# Nanobody replacements against a Spirochaetota polymer-forming cytoskeletal protein

Target, a polymer-forming cytoskeletal protein from Spirochaetota (possibly one domain): MPIDEFNKIDEEYFTTTLEEDFYFEGDLKTEQSLIVKGIVKGTLQTSGLLVVGPNSTITADVRAKKLQCFGKIIGNILVEDDVYFHSPSIITGDVSAPEITLENGCILNGRVTMKK

Starting nanobody, numbered sequentially like the target: QVQLQESGGGLVQAGGSLRLSCAAAGRTFLILLMGWFRQAPGKEREFVGTMRSYDDKTYYADSVKGRFIISRDNAKNTVYLQMNSLKPEDTAVYYCAARVLNYRTLGSDLYWGQGTQVTVSS

All structures and binding outcomes here come from computation, and none has been measured.

## The CDR loops

Step 1. Phe29→Asp/Tyr54→Phe/Leu106→Gly pushes predicted binding downward from the starting design, the initial reference. There, binder Phe29 rests on target Tyr84, while Tyr54 hydrogen-bonds to target Ser33 and packs against Gly48, Leu49 and Lys66. Binder Leu106 covers a patch including target Ile35, Val51 and Phe70. The variant cannot be placed reliably, so lost hydrophobic packing is only a possible cause.

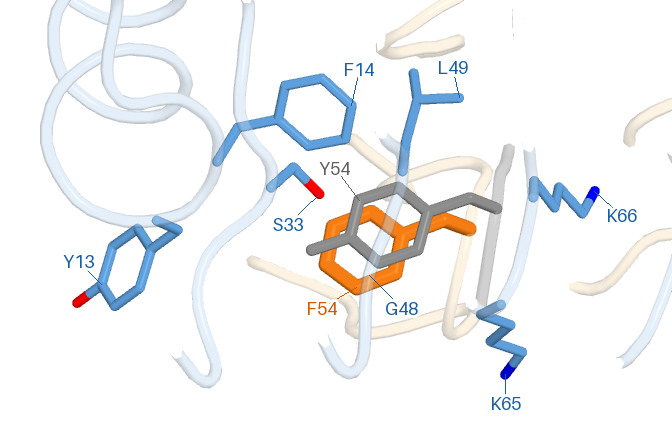
Tyr54→Phe near target Ser33, Leu49 and Lys66, with the old side chain gray, the new one orange and target residues blue. These views use one predicted model apiece and draw its polar contacts as dashes; some don't hold up in repeat predictions, and the text doesn't count them.

Step 2. If Leu33→Phe/Asp55→Leu is made, the binder is predicted to bind worse. Leu33 of CDR1 lies against target Phe6 and Asp10, and Asp55 of CDR2 grazes target Lys65. No dependable pose emerges to show which replacement is responsible.

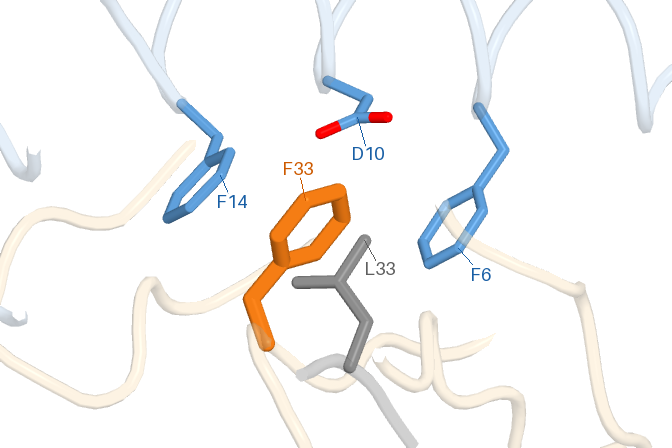
Leu33→Phe with target Phe6, Asp10 and Phe14.

Step 3. With Tyr54→Ala/Tyr103→Val/Thr105→Tyr in place, the modelled binder appears to underperform the reference. Two rings are removed, one beside target Leu49 and one on target Phe70, and another is added near target Lys37. The new contacts are uncertain.

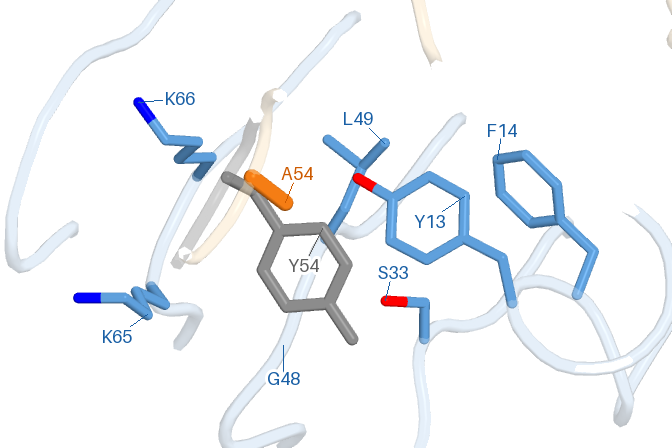
Tyr54→Ala with target Ser33, Gly48, Leu49 and Lys66.

Step 4. Should Thr105→Ala be made, recognition is expected to deteriorate. This CDR3 threonine only brushes target Lys37 and the variant has no trustworthy pose, so contacts do not explain the decline.

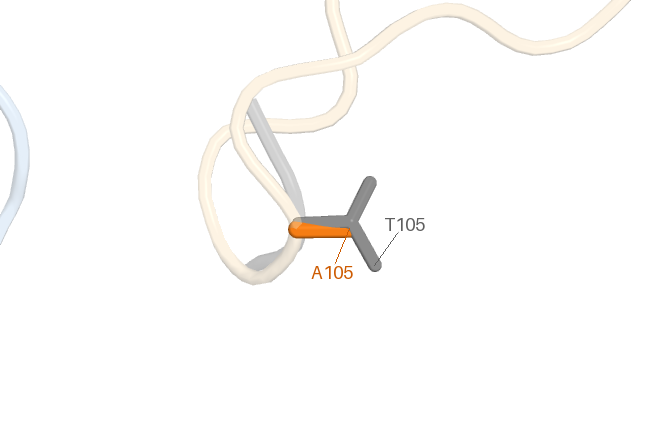
Thr105→Ala, with no target residue close enough to draw.

Step 5. For Leu30→Asp/Tyr59→Arg, the computed call is unfavorable. Binder Leu30 has slight contact with target Gln68, while Tyr59 lies on target Ile9 and Tyr13. Charge may suit that nonpolar surface poorly, but the pose is unresolved and the replacements are not separated.

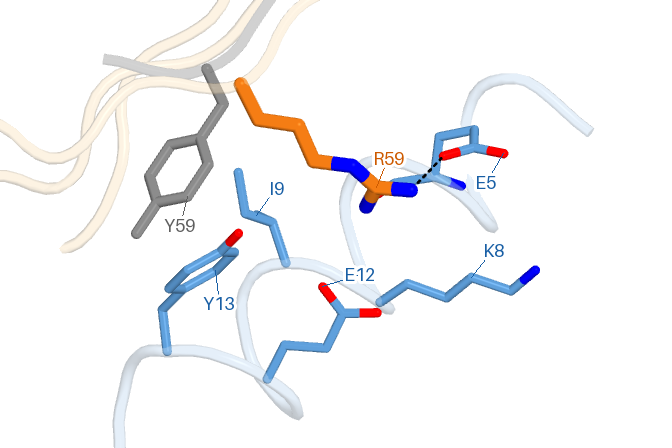
Tyr59→Arg near target Ile9, Glu12 and Tyr13.

Step 6. Tyr54→Ser lowers predicted binding. Serine keeps a hydroxyl but offers little nonpolar surface for target Gly48 and Leu49, a tentative explanation because this variant also lacks a reliable placement.

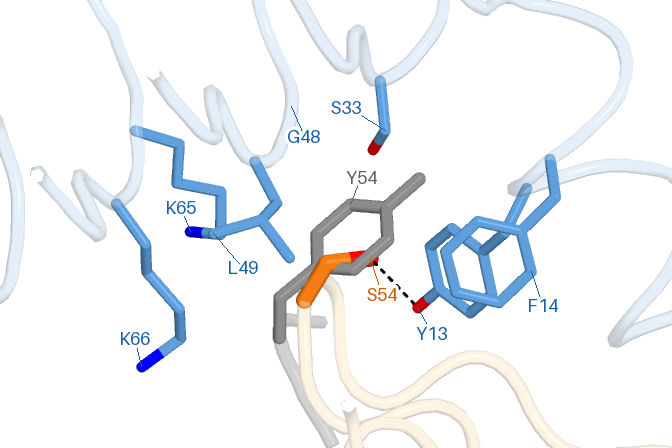
Tyr54→Ser with target Ser33, Gly48, Leu49 and Lys66.

## CDR3 and the edge of CDR2

Step 7. If Tyr103→Arg is made, the binder is predicted to bind far better. The tyrosine packs only on target Phe70. Arginine keeps that contact, hydrogen-bonds to target His86 and forms a salt bridge with target Glu103. Its long aliphatic stem and charged tip probably suit this meeting of aromatic and acidic residues. Elsewhere, binder Leu33 gains target Ile9 and Arg52 loses target Phe14. This design becomes the reference.

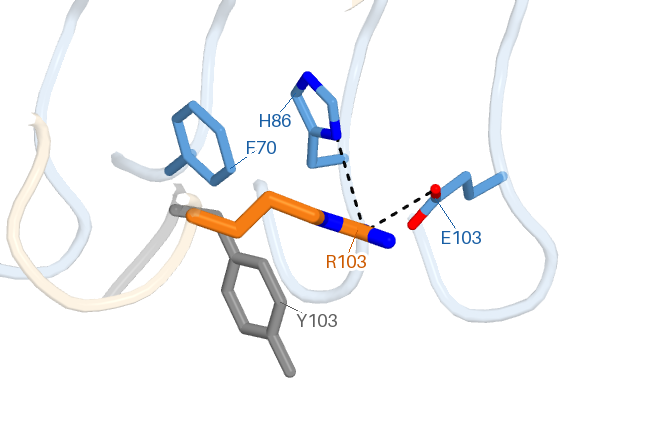
Tyr103→Arg with target Phe70, His86 and Glu103.

Step 8. With Lys57→Arg in place, predicted binding falls below the reference. Neither side chain at this CDR2 position touches the target consistently, so the contacts offer no explanation.

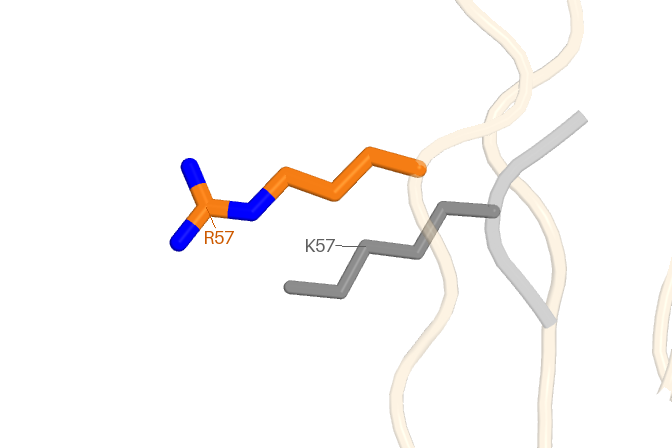
Lys57→Arg, with no target residue close enough to draw.

Step 9. Should Lys57→Arg/Leu110→Asp be made, modelled recognition deteriorates. Arg57 again has no steady partner. Leu110 of CDR3 packs on target Ile3 and Phe6, which aspartate hardly reaches, and binder Phe29 loses target Gln68 and Tyr84. Since Lys57→Arg is unfavorable alone, the decline cannot be assigned to the aspartate.

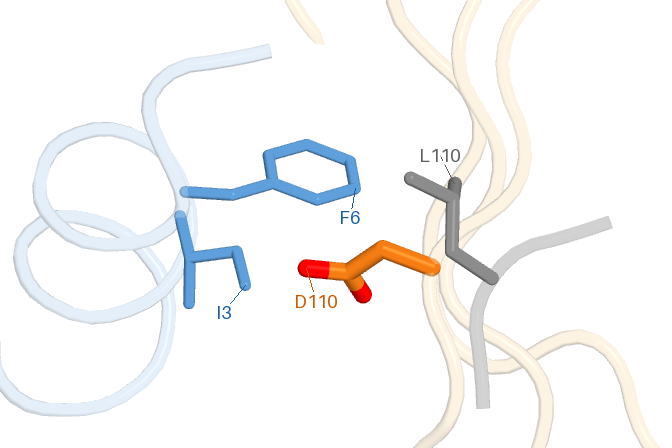
Leu110→Asp with target Ile3 and Phe6.

## The target's helical face and the Glu31 loop

Step 10. For Thr50→Lys/Ala97→Gly, the computed call is strongly unfavorable. Binder Thr50 packs on target Phe6 and Ile9, whereas lysine merely skims target Asp10 and Tyr13. Glycine gives up the methyl group that Ala97 sets against target Phe6. Together they probably loosen the fit around this hydrophobic stretch of helix.

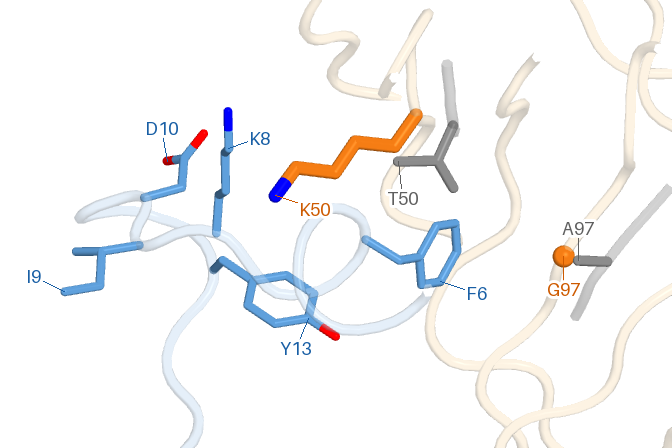
Thr50→Lys/Ala97→Gly with target Phe6, Ile9, Asp10 and Tyr13.

Step 11. Met34→Thr/Tyr54→Val/Lys57→Arg pushes predicted binding upward. Thr34 of CDR1 lightly touches target Phe6, where methionine has no steady contact. Val54 keeps the tyrosine's packing on target Gly48, Leu49, Lys65 and Lys66 but releases Tyr13, and Arg57 now forms a salt bridge with target Glu31. Binder Leu33, Thr50 and Arg52 all gain contact with target Phe14. The smaller valine may let CDR2 settle differently, although no replacement is isolated. All three enter the reference.

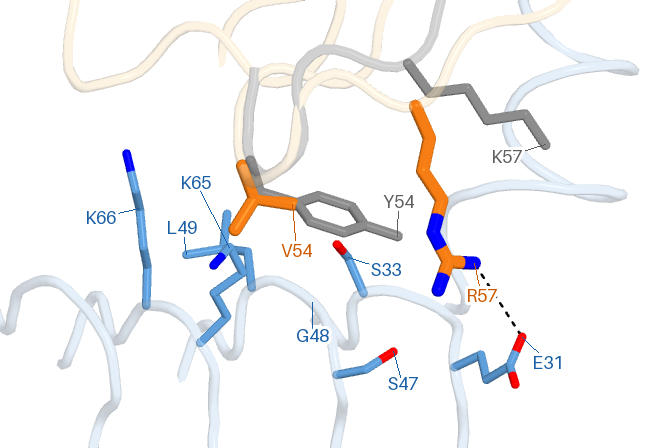
Tyr54→Val/Lys57→Arg with target Glu31, Gly48, Leu49, Lys65 and Lys66.

Step 12. If Gly35→Ser/Arg52→Leu is made, weaker binding is expected. Binder Ser35 meets target Phe6 more fully than glycine does. Leu52 still packs on target Phe14 but cannot make the arginine's hydrogen bonds to the backbone of target Phe14 and Glu31. That loss may matter, as may crowding by the serine.

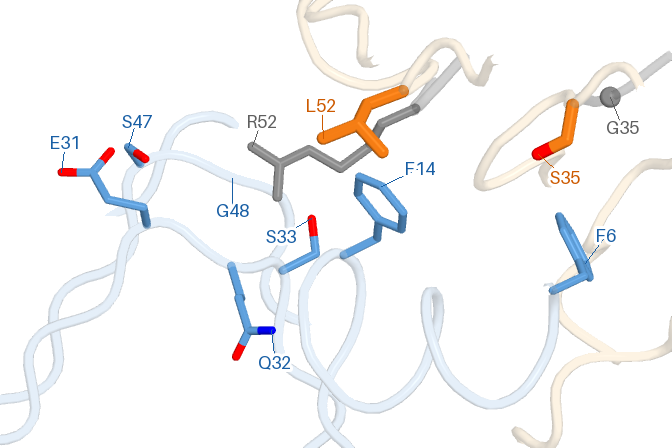
Gly35→Ser/Arg52→Leu with target Phe6, Phe14 and Glu31.

Step 13. With Tyr59→Ala in place, the modelled binder underperforms the reference. The CDR2 tyrosine spans target Ile9, Tyr13 and Phe14, while alanine reaches only Phe14. This suggests that the patch rewards a broad aromatic surface, consistent with the arginine variant of step 5.

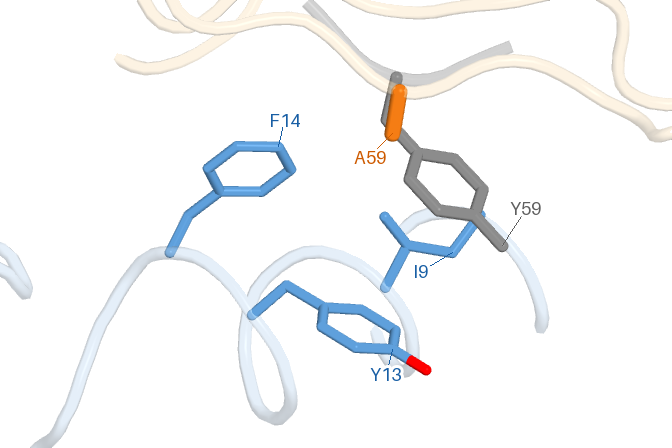
Tyr59→Ala with target Ile9, Tyr13 and Phe14.

## Polar contacts of CDR2 and CDR3

Step 14. Should Arg99→Met/Arg103→Trp be made, recognition is predicted to deteriorate. Binder Met99 packs on target Phe6, Asn7 and Asp10 but loses the hydrogen bond to Asn7 and the salt bridge with Asp10. Binder Trp103 keeps target Phe70 and forfeits the bonds to His86 and Glu103. Packing apparently does not make up for the combined polar losses.

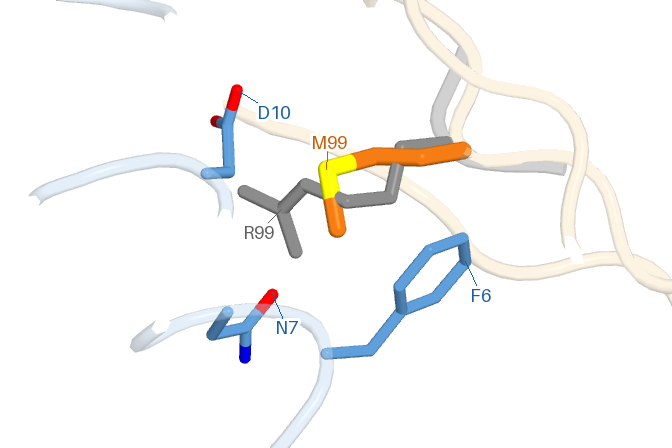
Arg99→Met with target Phe6, Asn7 and Asp10.

Step 15. For Arg57→Lys/Leu110→Asp, the computed call is favorable. The restored Lys57 keeps the salt bridge with target Glu31 and adds packing on target Phe14. Asp110 again makes little contact with target Ile3 and Phe6, while binder Ala97 gains target Phe6 and Leu30 gains target Gln68. Step 8 suggests that lysine contributes, and the aspartate may simply be tolerated. Both are carried into the reference.

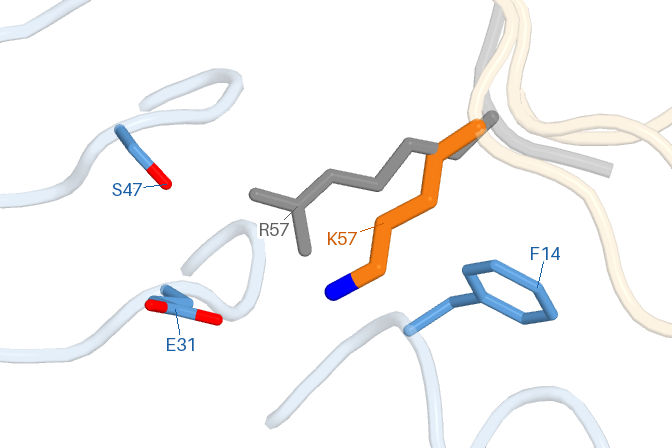
Arg57→Lys with target Phe14, Glu31 and Ser47.

Step 16. Val54→Phe/Lys57→Arg/Gly107→Asp pushes predicted binding sharply downward. Binder Phe54 keeps the valine's contacts and adds a backbone hydrogen bond to target Lys66. Asp107 forms a salt bridge with target Lys37, where glycine has no steady partner. However, Arg57 trades target Glu31 and Phe14 for Tyr13, and binder Leu33 loses target Asp10 and Phe14. These losses plausibly outweigh the new bonds, though no single replacement can be blamed.

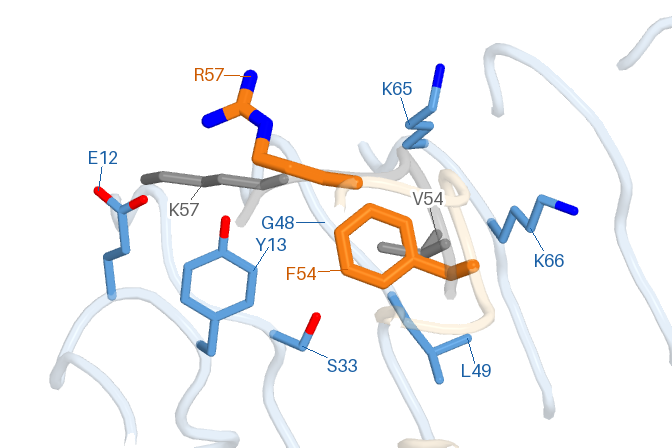
Val54→Phe/Lys57→Arg with target Tyr13, Gly48, Leu49, Lys65 and Lys66.

## The whole interface

The best design overall comes from step 15 and carries Met34→Thr/Tyr54→Val/Tyr103→Arg/Leu110→Asp, with position 57 back at lysine. It is predicted to bind far better than the starting nanobody, and its interface is modelled with confidence.

Final sequence: QVQLQESGGGLVQAGGSLRLSCAAAGRTFLILLTGWFRQAPGKEREFVGTMRSVDDKTYYADSVKGRFIISRDNAKNTVYLQMNSLKPEDTAVYYCAARVLNRRTLGSDDYWGQGTQVTVSS

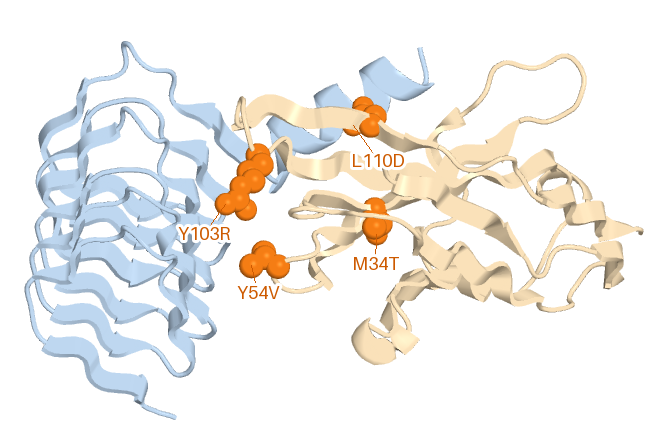
The final complex, with the target pale blue, the binder pale orange and side chains that differ from the start as orange spheres.

The predictions favor nonpolar cover for the target's helical face. Binder Leu33, Phe37, Phe47 and Ala97 lie over target Phe6 and Ile9, Thr50 meets target Phe14, and an aromatic residue at binder position 59 spans target Ile9, Tyr13 and Phe14. On the target's strands and adjoining loops, binder Val54 fits against Leu49, while binder Phe29, Leu101 and Leu106 cover Val51 and Phe70 between them. Not all these contacts are tested individually.

Around this packing, the predictions favor basic side chains with specific partners. The clearest case is binder Arg103, which reaches across target Phe70 to His86 and Glu103. Binder Arg99 pairs with target Asn7 and Asp10, Lys57 with target Glu31, and Arg52 with the Glu31 backbone.

The predictions argue against serine at binder position 54 and alanine at 59 or 105, and generally against arginine in place of Lys57. Combinations that make the binder's interface arginines nonpolar, or that put lysine at 50 with glycine at 97, are also disfavored. A new salt bridge is no assurance of better predicted binding when established contacts are lost with it.